Researcher: The target is an anti-sigma factor antagonist from Rhodospirillales: MDFKTTNTGDATEVGMTGRLEFTDHDRLRDIVELLETPGMRRFIIEMSGLEFIDSAGLGMLLILQEEAETRNIKMIVRCPPGDVRRSIDLARLGEILTLEA

The starting nanobody, numbered sequentially along its chain, is: QVQLQESGGGSVQAGGSLKLSCAASGRTDSIKSMGWFRQAPGQDREFVATIFRSGGTNYADSVKGRFTISRDNAKNTGYLQMNSLKPEDTAVYYCAAAERPVLGNLDLYLYWGQGTQVTVSS

Predicted starting complex, target first:
């Protein structure tokens, strides 16, 4: 997985491309540490460029959600219809995550 | 503990390209972010781009699509490829580093280079 960040006011958007898998733990660590950014109130995970997610990747989204909640940051996951969205839906992560199309 | 040295600055005509380098020395294993800032005469220092040790990037809107940040972790060196240069890109460019992933907030960068001049003529 590769990622780029974009800042808009008090929001930070993380655009993900490629595959989100177990081997992305260093990237996850960097993304989690971004939640320490002063003044951040919204955190957007843009998954439109993501082609694949496995169970480790789904667990990484849950870690991000928990870390954002601890810091009173609203996390939003943008995921259009497709294989990645179906994986999220099958795991019922919409009950925990704030999903948008 | 960390020293940063910029190179690659110079003069170029509008539309031209330059590549800046930032060599890090000292305790370079602690560097999680390498960034570039710039300061034009009479203006505040402004964020240009940053790259994380993991490869994640962030760019200021004014340089998106024209500038590309990169790093070579083995050489502890960061790079800024500047294409389609405009006269408003004229500034002193500073390399900066932080011990955690940080965005464009200049107060979070702990280490700074001395700067390299970039001049873009019309």
């Amino acid at each position: 997985m590769d990622f780029k960040t974009t800042n808009t006011g008090d929001a930070t958007e993380v655009g993900m491309t490629g595959r989100l898998e177990f081997t992305d733990h260093d990237r996850l660590r960097d993304i989690v540490e971004l939640l320490e950014t002063p003044g951040m109130r919204r955190f957007i995970i843009e998954m439109s460029g993501l082609e694949f997610i496995d169970s480790a990747g789904l667990g990484m989204l849950l870690i991000l959600q928990e870390e954002a909640e601890t810091r009173n940051i609203k996390m939003i996951v943008r995921c259009p219809p497709g294989d990645v969205r179906r994986s999220i839906d099958l795991a019922r992560l919409g009950e925990i995550l704030t999903l948008e199309a | 503990q960390v020293q940063l040295q910029e190179s690659g600055g110079g003069s170029v005509q509008a539309g031209g390209s330059l590549k800046l380098s930032c060599a890090a020395s000292g305790r370079t294993d602690s560097i999680k972010s390498m960034g570039w800032f710039r300061q034009a005469p009479g203006q505040d220092r402004e964020f240009v781009a940053t790259i994380f040790r993991s490869g994640g990037t962030n760019y200021a809107d004014s340089v998106k699509g024209r500038f590309t940040i990169s790093r070579d972790n083995a050489k502890n060196t960061g790079y800024l490829q500047m294409n389609s240069l405009k006269p408003e890109d004229t500034a002193v460019y500073y390399c900066a580093a932080a011990e955690r992933p940080v965005l464009g907030n200049l107060d979070l960068y702990l280490y700074w280079g001395q700067g390299t001049q970039v001049t873009v003529s019309s």

Modeller: All structures and outcomes here come from computation, not measurement.

Researcher: What happens with glycine 55 to threonine in the binder's CDR2, plus proline 101 to threonine in CDR3?

Modeller: Predicted affinity decreases sharply. In the parent sequence, Gly55 grazes the target's Phe3 and Pro101 rests against its Asp30 and Glu33. The variant has no reliable placement, and either substitution could be responsible.

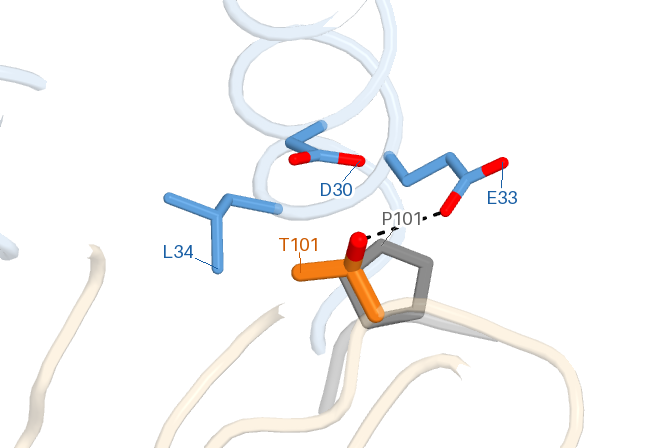
Proline 101 to threonine near target Asp30, Glu33 and Leu34, with the old side chain gray, the new orange and target residues blue. In every panel, a dashed line is a polar contact in that particular model; some don't hold up in repeat predictions, and the text doesn't count them.

Researcher: And glycine 56 to methionine with threonine 57 to asparagine, both in CDR2?

Modeller: That ranks far lower. Gly56 brushes the target's Phe3, and Thr57 pairs backbone to backbone with target Phe3 and Thr5. No convincing complex forms, perhaps because this strand-like pairing needs a loop shape that the new residues disturb.

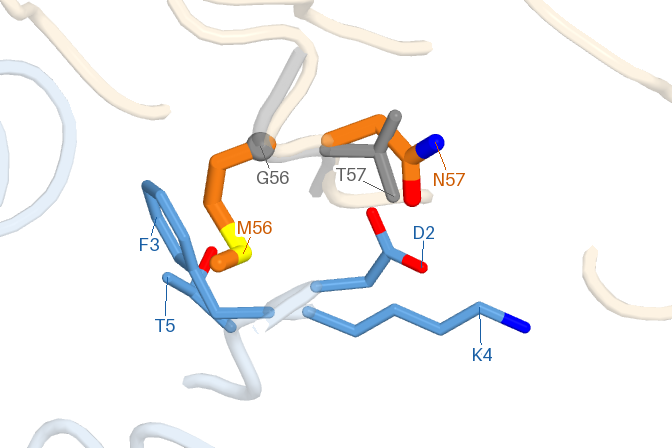
Glycine 56 to methionine and threonine 57 to asparagine, overlaid on the parent's pose beside target Asp2, Phe3, Lys4 and Thr5.

Researcher: What about proline 101 to valine and leucine 108 to methionine, in CDR3?

Modeller: Computed binding goes up, and this becomes the parent sequence. Val101 keeps the packing on the target's helical Asp30 and Glu33, reaches Leu34, and adds a backbone hydrogen bond to Glu33. Unlike proline, valine has an amide hydrogen to donate. Position 108 has no consistent contact before or after, though its contribution cannot be excluded.

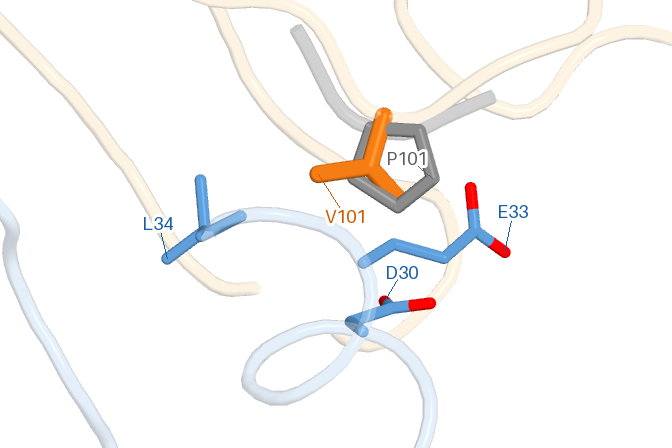
Proline 101 to valine, with target Asp30, Glu33 and Leu34.

Researcher: How does leucine 103 to threonine fare, in the same loop?

Modeller: It outperforms the parent sequence in silico and is kept. Leu103 lay against the target's Leu34, whereas Thr103 hydrogen-bonds to Asn7 on a target strand. The polar contact apparently repays the lost packing in this setting.

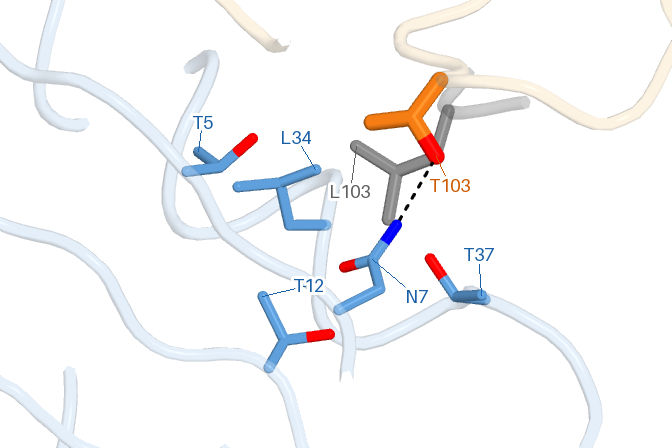
Leucine 103 to threonine, with target Thr5, Asn7, Thr12, Leu34 and Thr37.

Researcher: Suppose valine 101 goes back to proline.

Modeller: That is predicted to be very damaging. Val101 packed on the helix and hydrogen-bonded to the target's Glu33; with proline, the nanobody's position becomes uncertain. Losing that bond may matter, but the starting design managed with proline, so its surroundings probably count too.

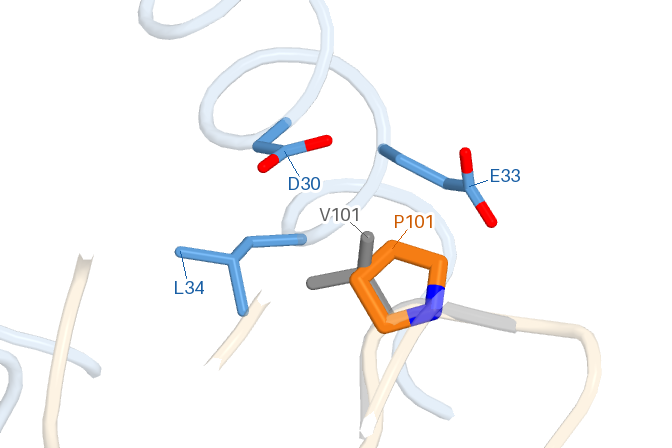
Valine 101 to proline, overlaid on the parent's pose near target Asp30, Glu33 and Leu34.

Researcher: And valine 101 to proline together with asparagine 58 to histidine in CDR2?

Modeller: This ranks much lower than the parent sequence. Asn58 packed on and hydrogen-bonded to the target's Thr5, while Val101 held the helix. No dependable pose remains. Proline alone already has that effect, so this says little about histidine.

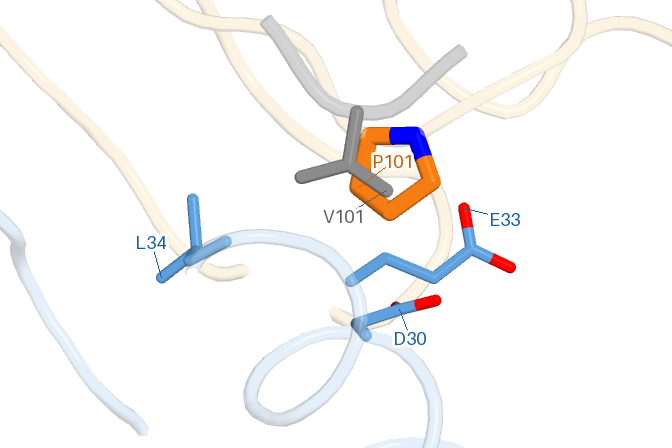
Valine 101 to proline beside target Asp30, Glu33 and Leu34.

Researcher: What about asparagine 58 to histidine with lysine 32 to asparagine in CDR1?

Modeller: Predicted affinity increases, and both carry forward. His58 retains the hydrogen bonds to the target's Thr5, and its ring extends the packing to Thr6 and Asn7. Binder position 32 trades a salt bridge with Glu33 for a hydrogen bond to Asp30. Broader strand coverage may help, but the two effects cannot be separated.

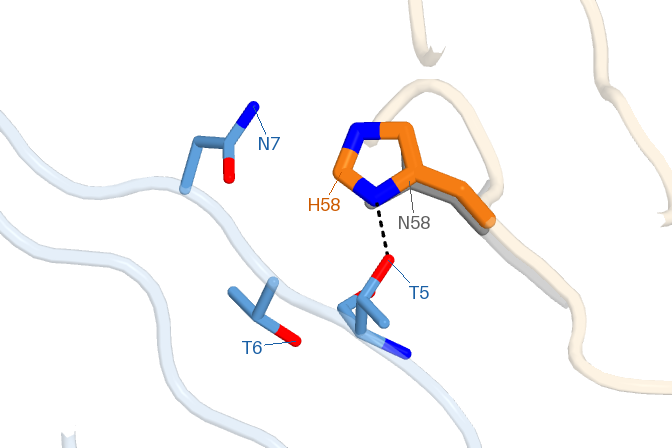
Asparagine 58 to histidine, with target Thr5, Thr6 and Asn7.

Researcher: What follows from valine 101 to proline plus threonine 103 to leucine?

Modeller: The pair is predicted to be advantageous and enters the parent sequence. Pro101 packs on the target's Asp30, Glu33 and Leu34 without valine's backbone bond, and Leu103 gives up Asn7 to settle against Leu34. Proline fared badly beside Thr103, so it may need leucine's nonpolar support, although Asn32 is also new since those variants.

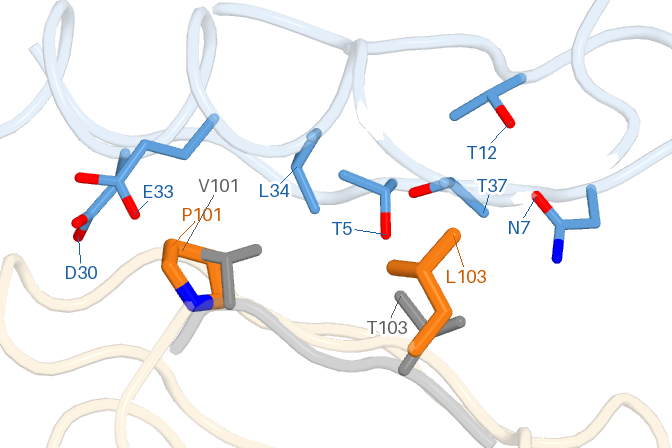
Valine 101 to proline and threonine 103 to leucine, with target Thr5, Asn7, Thr12, Asp30, Glu33, Leu34 and Thr37.

Researcher: How about phenylalanine 52 to arginine in CDR2, with arginine 100 to histidine in CDR3?

Modeller: Computed binding drops steeply. Phe52 sat against the target's Phe3 and Leu34, while Arg100 only skimmed Glu33 and Glu36. The variant cannot be placed with confidence. A charge probably suits that hydrophobic patch poorly, though His100 may contribute.

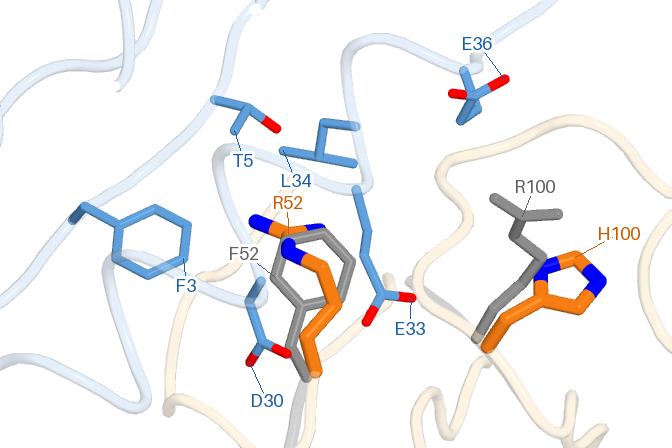
Phenylalanine 52 to arginine and arginine 100 to histidine, overlaid on the parent's pose near target Phe3, Leu34, Glu33 and Glu36.

Researcher: And tyrosine 59 to tryptophan in CDR2, with leucine 103 to isoleucine?

Modeller: It underperforms badly in silico. Tyr59 had no lasting target contact, and Leu103 leaned on the target's Leu34. Both substitutions look conservative, yet no clear pose emerges, and the contacts do not explain why.

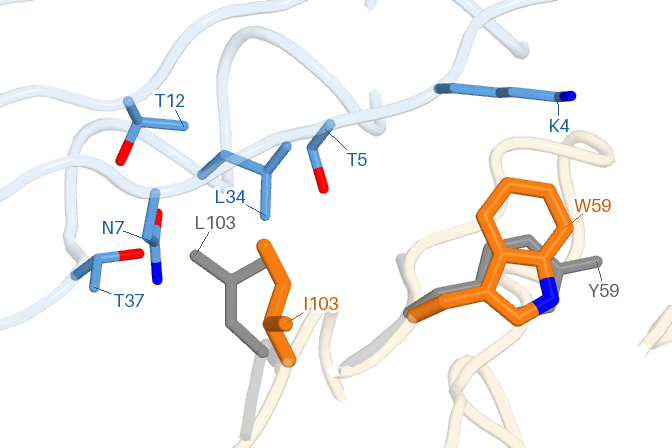
Tyrosine 59 to tryptophan and leucine 103 to isoleucine, overlaid on the parent's pose near target Lys4, Thr5, Asn7 and Leu34.

Researcher: What do asparagine 32 to serine and proline 101 to asparagine do?

Modeller: They rank far lower. Ser32 loses the hydrogen bond to the target's Asp30. Asn101 hydrogen-bonds to Asp30 and Glu33 but no longer packs on Leu34, and the binder's Arg100 gains a salt bridge with Glu36. The new, probably exposed polar contacts seem not to compensate for those lost.

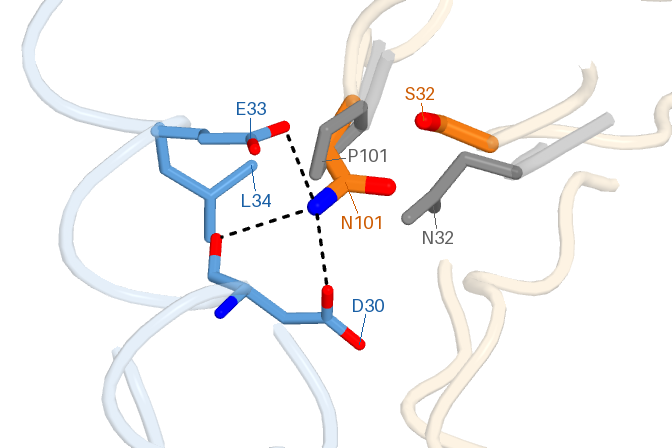
Asparagine 32 to serine and proline 101 to asparagine, with target Asp30, Glu33 and Leu34.

Researcher: What about serine 54 to aspartate and histidine 58 to glutamine, in CDR2?

Modeller: Predicted affinity falls a long way. Ser54 nestled against the target's Asp26 and Arg27 and hydrogen-bonded to Asp30, while His58 covered Thr5 through Asn7. No trustworthy pose results. Aspartate could be repelled by the two target aspartates, and glutamine lacks histidine's flat ring.

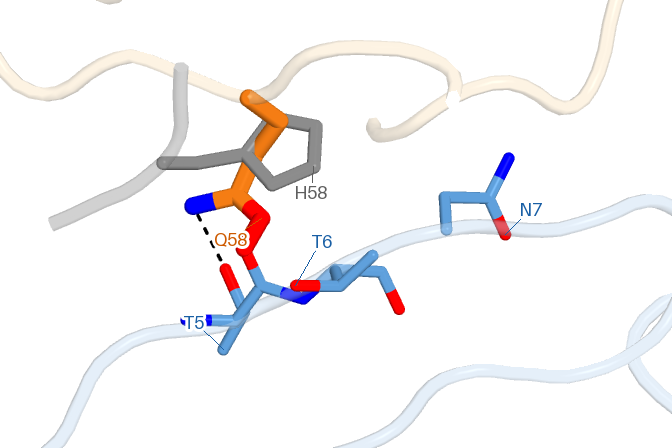
Histidine 58 to glutamine, with target Thr5, Thr6 and Asn7.

Researcher: And phenylalanine 52 to glutamine alone?

Modeller: That is predicted to be severely damaging. The binder's ring spanned the target's Phe3 and Leu34, and with glutamine there is no settled complex. This single substitution suggests that hydrophobic packing here is central, consistent with the arginine variant.

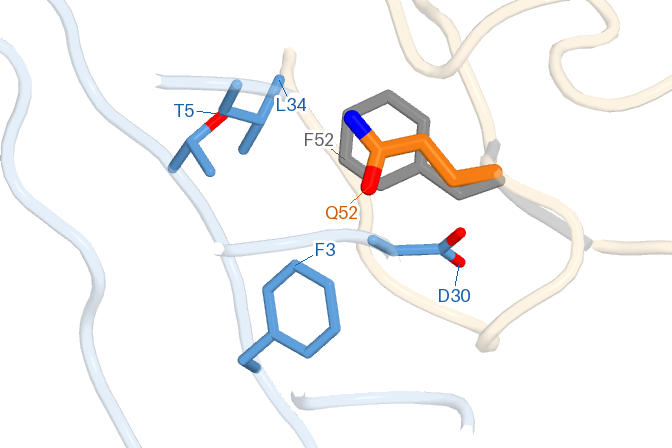
Phenylalanine 52 to glutamine, overlaid on the parent's pose near target Phe3, Thr5, Asp30 and Leu34.

Researcher: How do threonine 57 to methionine and proline 101 to tyrosine compare?

Modeller: Computed binding goes down heavily. Thr57 paired with the target's strand and Pro101 fitted against its helix, but the variant lacks a credible pose. Methionine may support the pairing less well than branched threonine, or tyrosine may be too bulky.

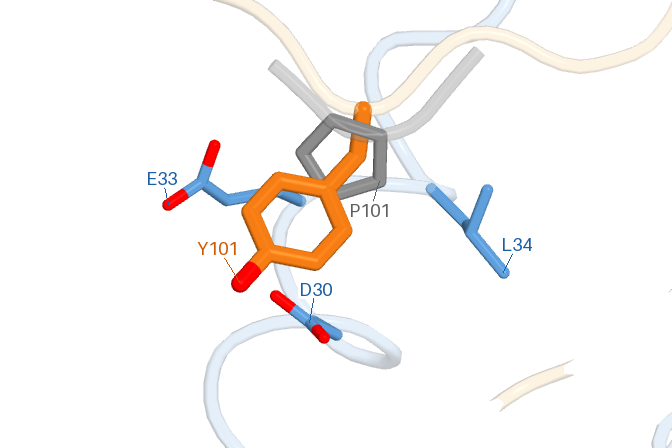
Proline 101 to tyrosine, with target Asp30, Glu33 and Leu34.

Researcher: What of glycine 56 to isoleucine with proline 101 to glycine?

Modeller: The variant ranks much lower. Gly56 lay just within reach of the target's Phe3, and Pro101 covered Asp30, Glu33 and Leu34. Placement is now unreliable. Isoleucine might strain the CDR2 turn, while glycine loosens CDR3 and offers no side chain for packing.

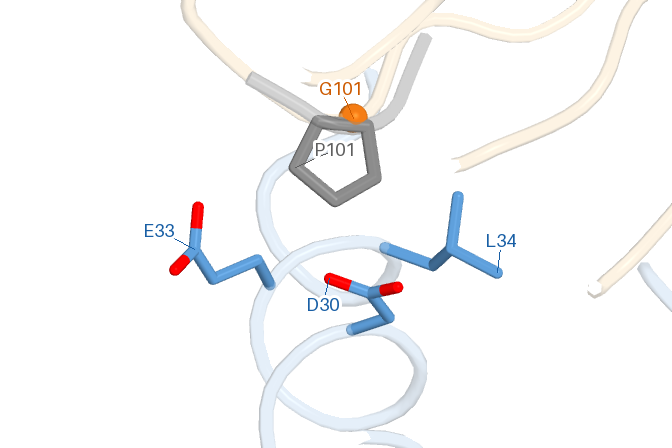
Proline 101 to glycine, with target Asp30, Glu33 and Leu34.

Researcher: And serine 54 to valine with leucine 103 to glutamine?

Modeller: It greatly underperforms the parent sequence in silico, with no well-defined pose. Valine lacks the hydroxyl that Ser54 offered the target's Asp30, and glutamine removes Leu103's nonpolar contact with Leu34. Polarity alone is unlikely to explain position 103, since threonine helped there earlier.

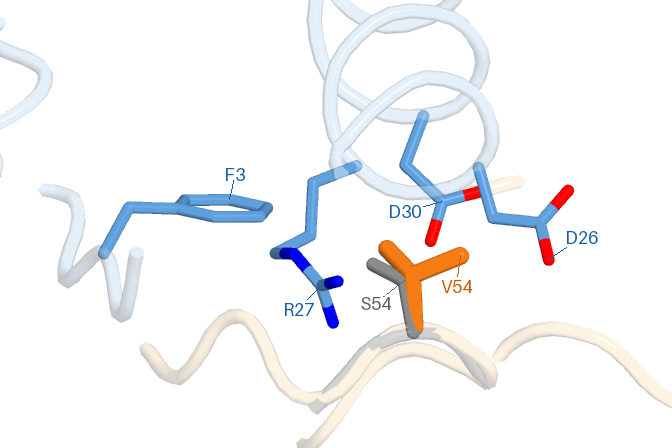
Serine 54 to valine, with target Phe3, Asp26, Arg27 and Asp30.

Researcher: What happens with glycine 56 to serine and proline 101 to asparagine?

Modeller: Predicted affinity decreases greatly. Gly56 skirted the target's Phe3 and Pro101 lay on the helix; the variant finds no convincing position. Asn101 still gave a pose when paired with Ser32, which casts some suspicion on Ser56 without isolating it.

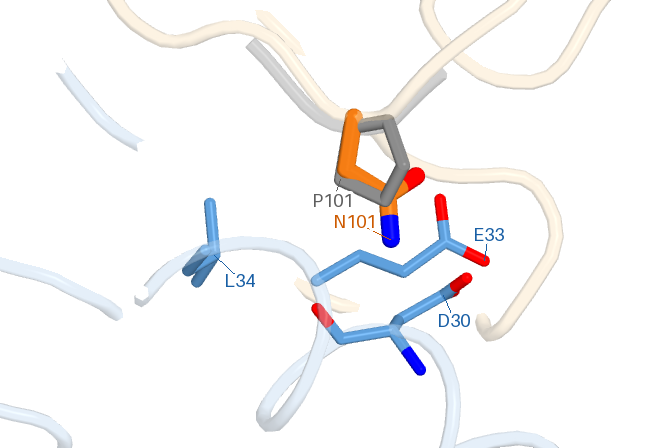
Proline 101 to asparagine, with target Asp30, Glu33 and Leu34.

Researcher: Which design ranks highest overall?

Modeller: The one carrying lysine 32 to asparagine, asparagine 58 to histidine and leucine 108 to methionine, with Pro101 and Leu103 restored. It ranks far above the start, and in its confidently predicted interface Met108 packs on the target's Pro38.

Its sequence is: QVQLQESGGGSVQAGGSLKLSCAASGRTDSINSMGWFRQAPGQDREFVATIFRSGGTHYADSVKGRFTISRDNAKNTGYLQMNSLKPEDTAVYYCAAAERPVLGNLDMYLYWGQGTQVTVSS

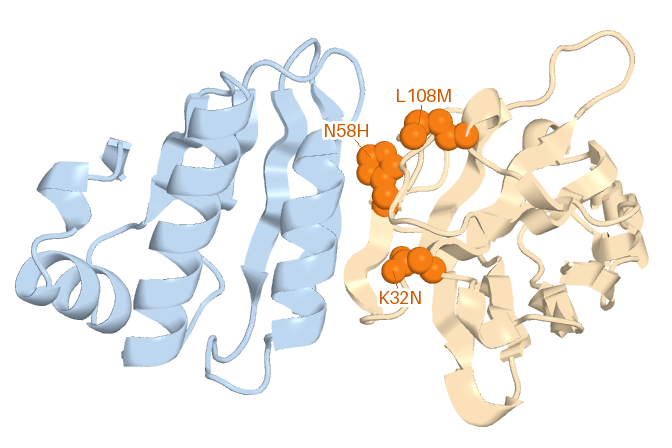
The whole final complex, with the target pale blue, the binder pale orange and side chains that differ from the start as orange spheres.

Researcher: What does this target want from a binder?

Modeller: The predictions favor gripping its strand and helix together. On the strand, binder Thr57 supplies backbone pairing with Phe3 and Thr5, and His58 adds hydrogen bonds and ring packing. Binder Phe52 provides a hydrophobic bridge between target Phe3 and Leu34, while small polar Ser54 and Asn32 hydrogen-bond to target Asp30.

Position 101 suits a compact nonpolar residue, chosen together with 103: proline with leucine in the best design, or valine with threonine earlier. The predictions disfavor polar replacements for Phe52 and proline at 101 beside Thr103. They also caution against replacing Ser54, Gly55, Gly56 or Thr57, or making 101 polar, bulky or glycine, though that evidence comes only from paired substitutions.